# Mutating an antibody Fv against a bacterial microcompartment protein

The target was a bacterial microcompartment domain-containing protein from Bacillota.

Target sequence: MAIGIIEIQNLVNGYLVSDQIMKMVDCRIIHYEKGLGGRLITIVFEGNVSDLNIAIDDIRNMYHETTLLKVAEVIANPPIELMMYFEKGVFQ

Starting Fv, with heavy chain (HC) and light chain (LC) each numbered sequentially: VH: DVQLQESGPSLVKPSQTLSLTCSVTGDLSIFVEYSWIRKFPGNRLEYMGYVQFKRNNAYNPSLKSRISITRDTSKNQYYLDLNSVTTEDTATYYCANNYPRYWGQGTLVTVSA VL: DIVLTQSPATLSVTPGNSVSLSCRASQSISNYVHWYQQKSHESPRLLIKYVAYLASGIPSRFRGRGRGTRFRLSINSVETEDFGMYFCQQRESRLVTFGGGTKLEIK

Computed backbone of the complex, before any changes:
């Protein structure tokens, strides 16, 4: 089990990346956060590590010529405390 | 606080479609998982499936050909449709969210001729 | 499919005594195991998340432990409000399964 973390500039790109990832691999969103008044979007996906690596690599390639994608990482076997942080509250 | 409430018929005839609505009050993220769970006579629980943002959904394989879970974010509602019911579908139906953290009060649906 | 087998099916206990409920998975699973309590005429409520973390408002007499295929819920000094059904749940994949439940009843 793994998580994929995307941090990307603006809300529209957050929706597009989410749609693309969910069409590519079997996963679910466990965290979604608007920062800086919606100018920075953080999304956390939960799924199989090999699937998330494929999807996250595709997103890196899609955005490699821009500065919009700030974080695109996969964490295998994440600690439970990290999972609880992302699932805590309908994010208050 | 978040509150969920099931509504729909309490009696359905075999071969018909069981249709239930879950009404949500309170502030939930649109990325929250919206699910249906049922409890059979004899106290067994069955997770039926969920729907999430952008129609990301998954269904219990035993129900996959018969089940549809949909949502209407403008009405703050989501729905269960279960086709071709039999007496084996008699259960208390709960709407729920997340893993789940919140549960509705449940609605008993009886399938009988 | 991951099958969760709970035992015993029914557990009779005198208030004040301690009990332990078992949940066994048909294959090794991660720590995505939760426990629910359902009292008579109530909806289920989340009791323990991620094997061992108490949900908000749950008393410390409840304790979860386990890994792999074996998970347990312990209740230290059972109180009268604790009687009811207990279910384990796994979320190893996108689809959730529940154990068959253990009924905790007064002896």
């Amino acid at each position: 089990m793994a998580i994929g973390i995307i941090e990307i500039q603006n809300l529209v790109n957050g929706y597009l990346v989410s749609d693309q990832i969910m069409k590519m691999v079997d996963c679910r969103i466990i965290h979604y956060e608007k920062g800086l008044g919606g100018r920075l979007i953080t999304i956390v996906f939960e799924g199989n590590v090999s699937d998330l690596n494929i999807a996250i690599d595709d997103i890196r390639n899609m955005y490699h010529e821009t500065t919009l994608l700030k974080v695109a990482e996969v964490i295998a076997n994440p600690p439970i405390e990290l999972m609880m942080y992302f699932e805590k509250g309908v994010f208050q | 606080d978040v509150q969920l409430q099931e509504s729909g018929p309490s009696l359905v005839k075999p071969s018909q479609t069981l249709s239930l609505t879950c009404s949500v009050t309170g502030d939930l993220s649109i990325f929250v998982e919206y699910s249906w769970i049922r409890k059979f006579p004899g106290n067994r629980l069955e997770y039926m499936g969920y729907v999430q943002f952008k129609r990301n959904n998954a269904y219990n394989p035993s129900l996959k050909s018969r089940i549809s879970i949909t949502r209407d974010t403008s009405k703050n509602q989501y729905y269960l449709d279960l086709n071709s019911v039999t007496t084996e579908d008699t259960a208390t139906y709960y709407c729920a969210n997340n893993y789940p953290r919140y549960w509705g009060q449940g609605t008993l649906v009886t399938v009988s001729a | 499919d991951i099958v969760l087998t709970q035992s015993p099916a029914t557990l009779s206990v005198t208030p004040g005594n301690s009990v332990s409920l078992s949940c066994r998975a048909s294959q090794s699973i991660s720590n995505y195991v939760h426990w629910y309590q359902q009292k008579s005429h109530e909806s289920p409520r989340l009791l323990i998340k991620y094997v061992a973390y108490l949900a908000s408002g749950i008393p410390s007499r409840f304790r979860g432990r386990g890994r792999g295929t074996r998970f347990r819920l312990s209740i230290n000094s059972v109180e009268t409000e604790d009687f009811g059904m207990y279910f384990c749940q796994q979320r190893e994949s996108r689809l959730v399964t529940f154990g068959g439940g253990t009924k905790l009843e007064i002896k």

All structures and binding outcomes here were computed predictions, and none was checked by experiment.

1. With isoleucine in place of HC Ser29 and lysine in place of LC Arg94, the target was predicted to be bound less well than by the working design, here the starting Fv. HC Ser29 in CDR-H1 had only grazed target Val90, whereas LC Arg94 in CDR-L3 had rested against target Asp26 and Cys27, forming a salt bridge with the aspartate. The variant could not be placed reliably on the target, and neither mutation could be blamed alone.

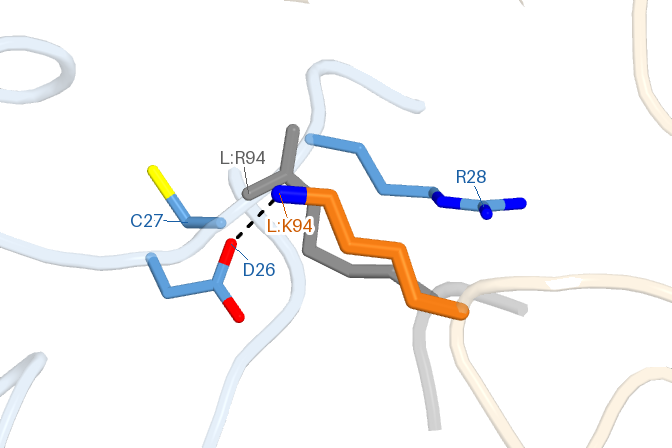
Lysine (orange) in place of LC Arg94 (gray), with target Asp26, Cys27 and Arg28 (blue). Dashes in these pictures mark polar contacts in a single prediction; the description keeps to bonds found in a majority of the models.

2. The variant with lysine in place of HC Asp27 and glycine in place of HC Tyr50 was set against the working design, and its predicted binding was inferior. HC Asp27 had made no lasting contact, and HC Tyr50 in CDR-H2 had brushed target Cys27 and Arg28. No dependable binding pose emerged. Removing the ring may have left a cavity, although the charge reversal could also have mattered.

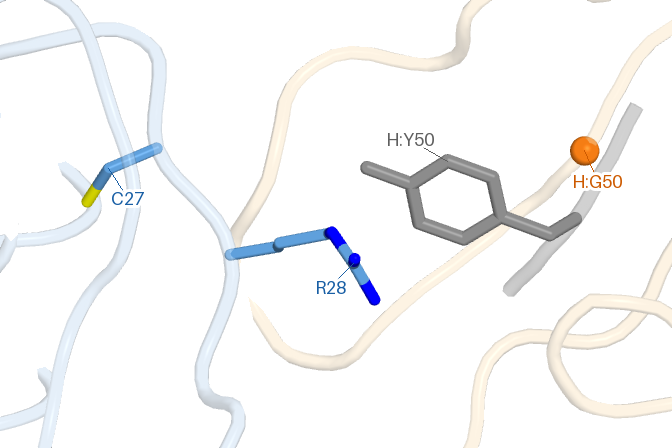
Glycine in place of HC Tyr50, with target Cys27 and Arg28.

3. Arginine in place of HC Ser29 gave essentially no change in predicted binding and was not kept. Serine had grazed target Val90, and arginine merely grazed Val90 and Gln92, suggesting a peripheral position. A new contact between HC Tyr99 and target Phe91 brought no evident benefit.

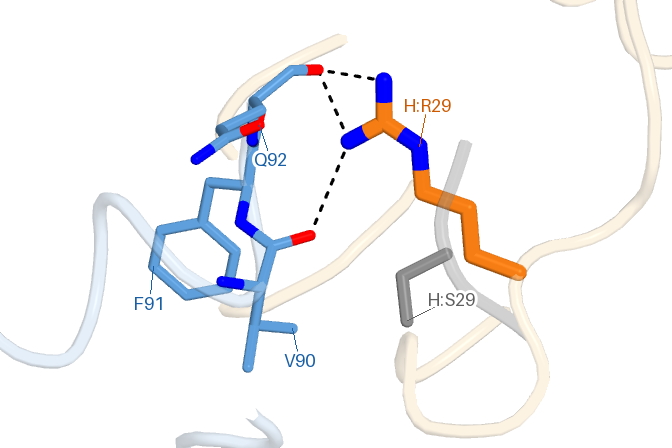
Arginine in place of HC Ser29, with target Val90, Phe91 and Gln92.

4. With tyrosine in place of LC Arg91, modelled binding appeared diminished. This CDR-L3 arginine had formed a salt bridge with target Glu46, while lying against the like-charged target Arg28. The variant's pose was uncertain, but losing the bridge plausibly cost more than relieving the repulsion gained.

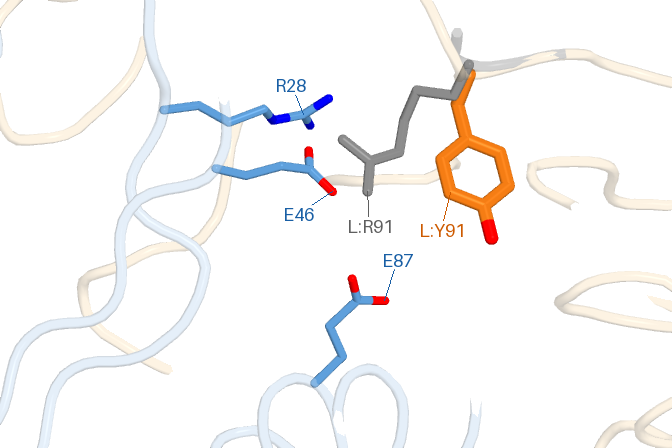
Tyrosine in place of LC Arg91, laid onto the earlier design's pose, with target Arg28, Glu46 and Glu87.

5. With glutamine in place of HC Leu28, predicted affinity was seemingly the same as the working design's. Neither side chain at this CDR-H1 position touched the target consistently, which probably explained the indifference. Leucine stayed.

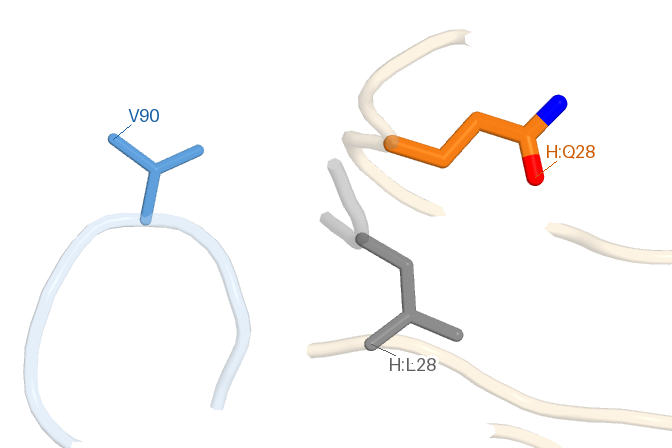
Glutamine in place of HC Leu28, with target Val90.

6. The variant with tryptophan in place of HC Gln52 was predicted to bind the target worse. The CDR-H2 glutamine had packed against target Ile29 and hydrogen-bonded to its backbone. Tryptophan yielded no trustworthy pose. A bulky, rigid ring would presumably struggle to reach a strand backbone as a slender amide can.

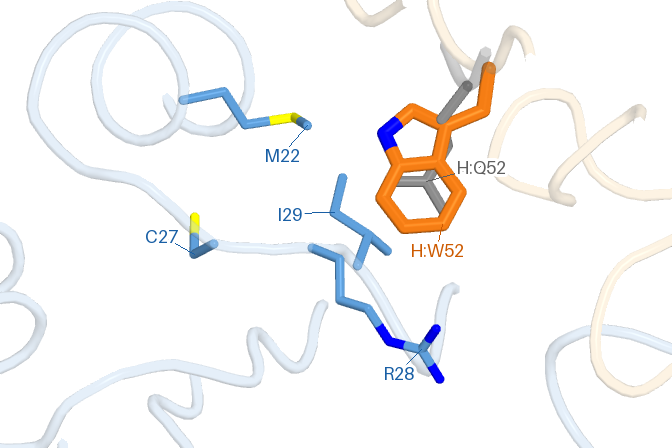
Tryptophan in place of HC Gln52, with target Met22, Cys27, Arg28 and Ile29.

7. With tyrosine in place of HC Gln52 and valine in place of HC Asn56, the target was expected to be bound less well than by the working design. HC Asn56 had touched target Met22 and hydrogen-bonded to the backbone of target Cys27, which valine's side chain cannot do. Both backbone-binding amides were thus removed together, and the pose was again unresolved.

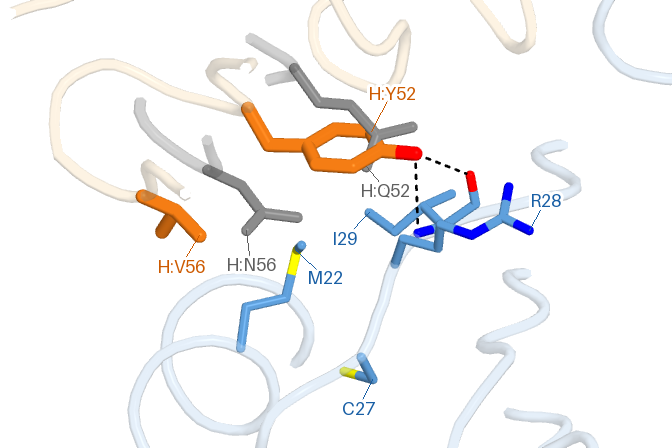
Tyrosine in place of HC Gln52 and valine in place of HC Asn56, with target Met22, Cys27, Arg28 and Ile29.

8. The variant with glutamate in place of LC Arg91 was compared with the working design, and its computed binding was inferior. Glutamate might have complemented target Arg28, but it also put a negative charge where arginine had paired with target Glu46. No convincing pose was found, so repulsion remained an inference.

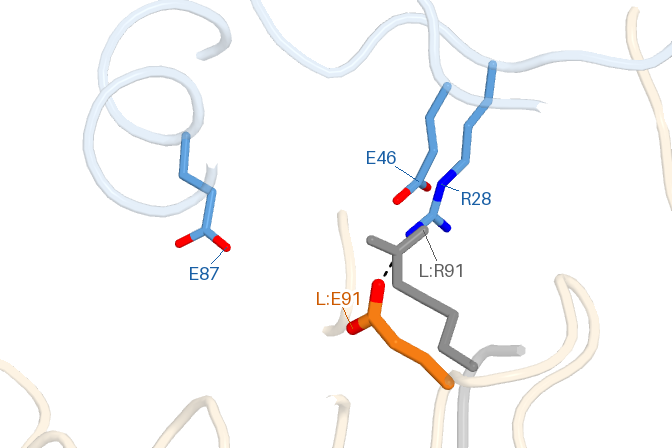
Glutamate in place of LC Arg91, with target Arg28, Glu46 and Glu87.

9. Leucine in place of LC Arg94 gave a better predicted binder, which became the working design. Leucine gave up the salt bridge to target Asp26 but still packed against Asp26 and Cys27, and now also against target Arg28, which it hydrogen-bonded through its own backbone. Further hydrogen bonds reached the target backbone, from HC Tyr50 to Cys27, LC Tyr32 to Pro78 and LC Glu92 to Met1. Removing a positive charge near target Arg28 may have let the Fv settle closer.

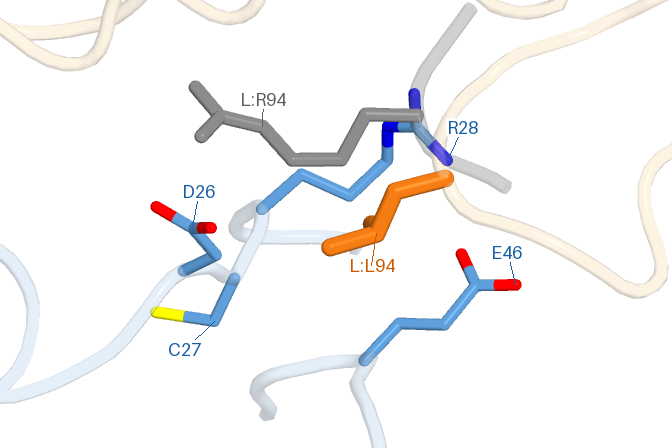
Leucine in place of LC Arg94, with target Asp26, Cys27, Arg28 and Glu46.

10. With glycine in place of HC Asn98 and threonine in place of LC Leu94, predicted binding appeared greatly diminished. HC Asn98 in CDR-H3 had lain against target Phe91, and LC Leu94 had covered target Asp26 through Arg28. The variant had no reliable pose. Both replacements were smaller, so lost packing at either site could have contributed.

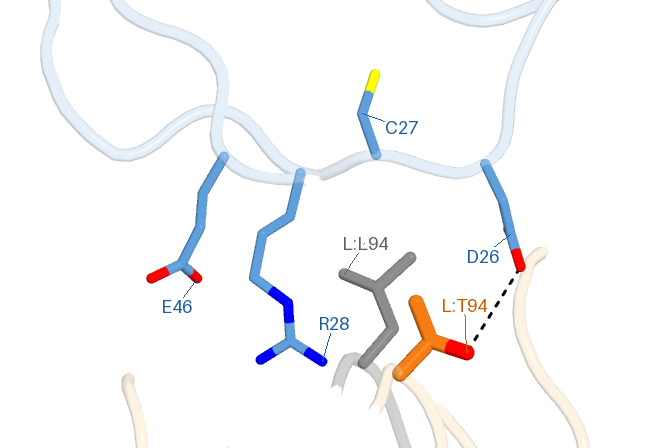
Threonine in place of LC Leu94, with target Asp26, Cys27, Arg28 and Glu46.

11. With valine in place of LC Lys49, predicted affinity was seemingly higher, and the mutation was kept. This framework lysine had scarcely reached target Met84 and Glu87, whereas valine packed against target Phe91. A compact nonpolar group probably suited that ring better than a charged one. HC Asn98 and HC Tyr99 also gained contact with target Val90, and the tyrosine with target Ile30, although HC Asn56 lost its backbone hydrogen bond.

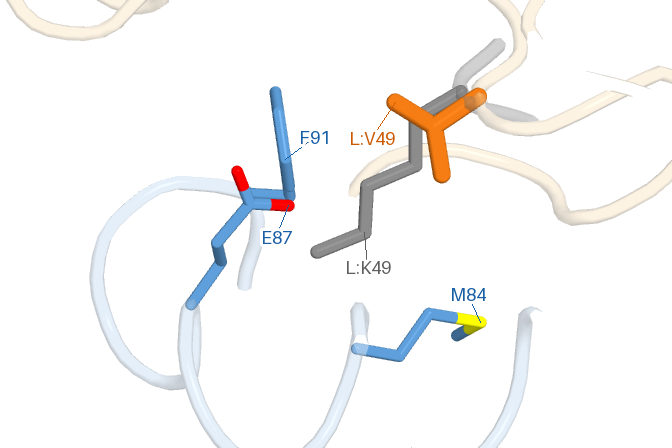
Valine in place of LC Lys49, with target Met84, Glu87 and Phe91.

12. The variant with aspartate in place of HC Glu33 and phenylalanine in place of HC Tyr50 was predicted to bind better, and both mutations were carried forward. The shorter CDR-H1 acid kept the salt bridge to target Arg28 and now packed against it too. Phenylalanine gave up the hydrogen bond to target Cys27 but retained the ring contact with Arg28, which gained a hydrogen bond from HC Tyr47. The gain may have come from enclosing that arginine more snugly, though neither mutation was tested alone.

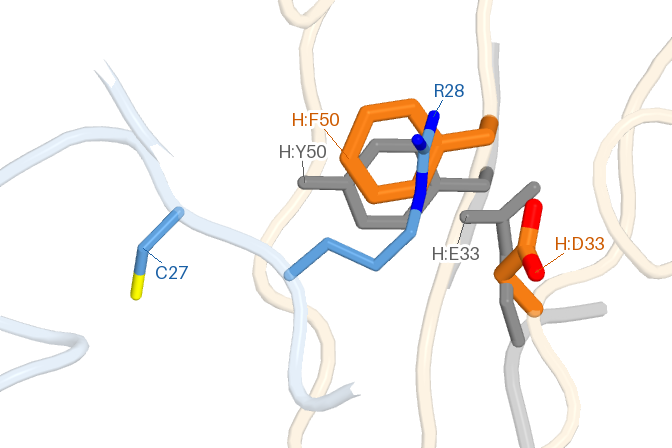
Phenylalanine in place of HC Tyr50 and aspartate in place of HC Glu33, with target Cys27 and Arg28.

13. With serine in place of HC Asn98 and threonine in place of LC Arg91, the target was predicted to be bound far less well. LC Arg91 had by now bridged target Glu46 and Glu87, but threonine only skimmed target Met1 and Glu46. Serine barely reached target Val90, where asparagine had packed, and HC Tyr99 lost target Phe91. The broken salt bridges were a likely cause, consistent with variants 4 and 8, but the serine may have shared the blame.

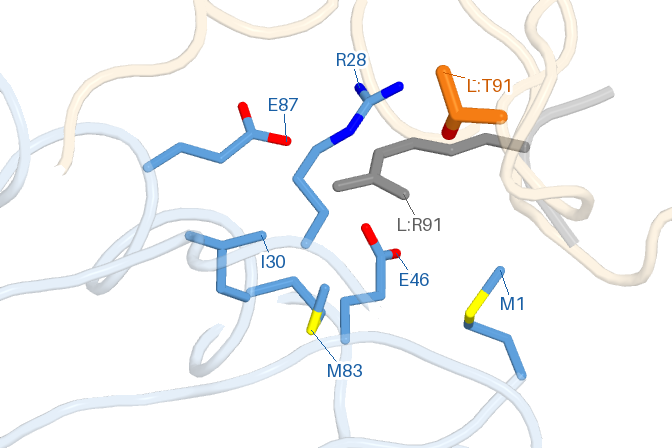
Threonine in place of LC Arg91, with target Met1, Arg28, Glu46 and Glu87.

14. The variant with leucine in place of HC Phe50 was set against the working design, and its modelled binding was far inferior. Phenylalanine had lain against target Arg28, while leucine made no stable contact. Arg28 also lost its salt bridge to HC Asp33 and its hydrogen bond to HC Tyr47. A flat aromatic face, which can stack with a guanidinium group, apparently held that network together in a way that greasiness alone could not.

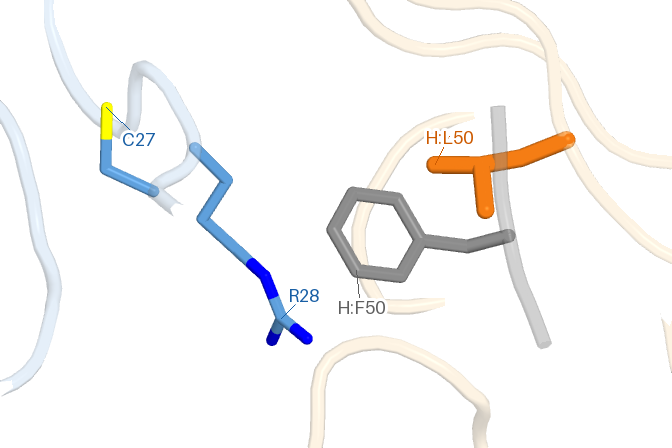
Leucine in place of HC Phe50, with target Cys27 and Arg28.

15. Glutamine in place of both HC Asn98 and LC Asn31 gave a better predicted binder, the new working design. The longer amide at HC 98 packed against target Phe91 instead of Val90, while LC Gln31 in CDR-L1 kept its predecessor's contact with target Ile80. Elsewhere, HC Arg55 gained a salt bridge to target Asp19. Extra reach may have helped, but the two contributions could not be separated.

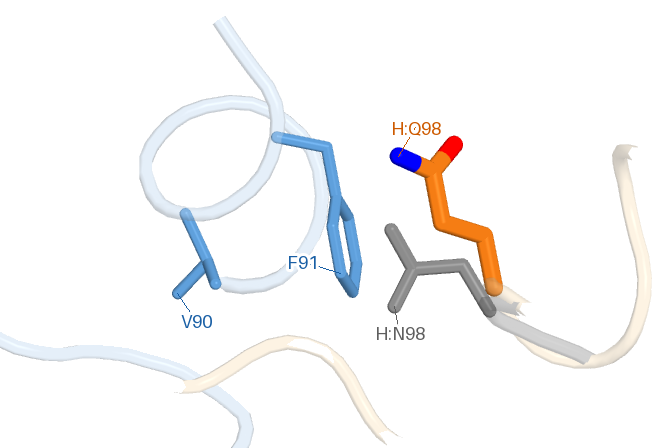
Glutamine in place of HC Asn98, with target Val90 and Phe91.

16. With glutamate in place of HC Asp33 and threonine in place of LC Ser93, predicted binding appeared enhanced, and both were kept. The restored glutamate preserved the salt bridge to target Arg28 without aspartate's packing. LC Ser93 had grazed target Glu46, and threonine grazed Arg28 instead. HC Gln52 gained contact with target Met22, and HC Phe53 with target Ser18 and Asp19. HC Arg55 lost both its salt bridge and its unfavorable proximity to target Lys23, and HC Tyr47 lost its hydrogen bond. These mixed changes did not clearly explain the improvement.

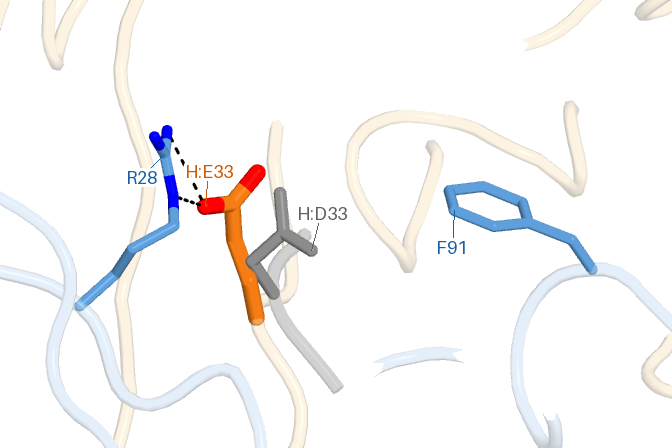
Glutamate in place of HC Asp33, with target Arg28 and Phe91.

Variant 16 was the best overall, with a confidently modelled interface and far better predicted binding than the starting Fv. It differed by HC Phe50, HC Gln98, LC Gln31, LC Val49, LC Thr93 and LC Leu94.

Final sequences: VH: DVQLQESGPSLVKPSQTLSLTCSVTGDLSIFVEYSWIRKFPGNRLEYMGFVQFKRNNAYNPSLKSRISITRDTSKNQYYLDLNSVTTEDTATYYCANQYPRYWGQGTLVTVSA VL: DIVLTQSPATLSVTPGNSVSLSCRASQSISQYVHWYQQKSHESPRLLIVYVAYLASGIPSRFRGRGRGTRFRLSINSVETEDFGMYFCQQRETLLVTFGGGTKLEIK

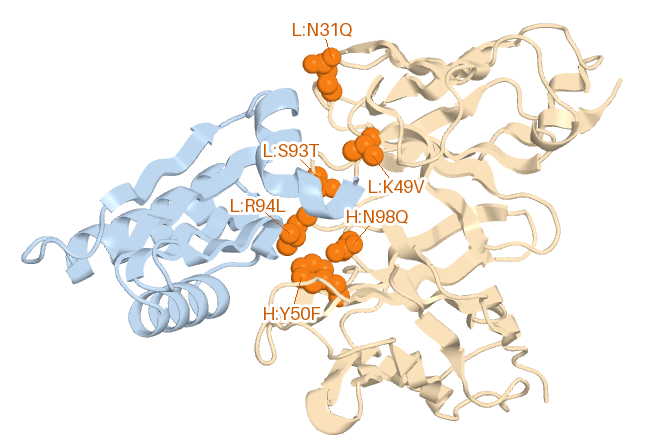
The final complex, with the target pale blue, the binder pale orange and side chains that differ from the start as orange spheres.

The predictions favored a binder organized around target Arg28, with an aromatic ring at HC 50, an acid of either length at HC 33 and leucine at LC 94. They also favored arginine at LC 91 for target Glu46 and Glu87, and glutamine at HC 52 for the backbone of target Ile29. Around target Val90 and Phe91, they favored nonpolar valine at LC 49, alongside HC Gln98 and HC Tyr99. Aromatic residues that were never varied covered the helices, with HC Phe53 on target Tyr15 and Met22, and LC Tyr50 and LC Tyr53 on target Ile80 and Met84.

The changes to avoid, by these predictions, were losing the ring at HC 50, placing a bulky aromatic at HC 52 and removing the positive charge at LC 91. Shrinking HC 98 was also suspect, although it was tested only alongside other mutations.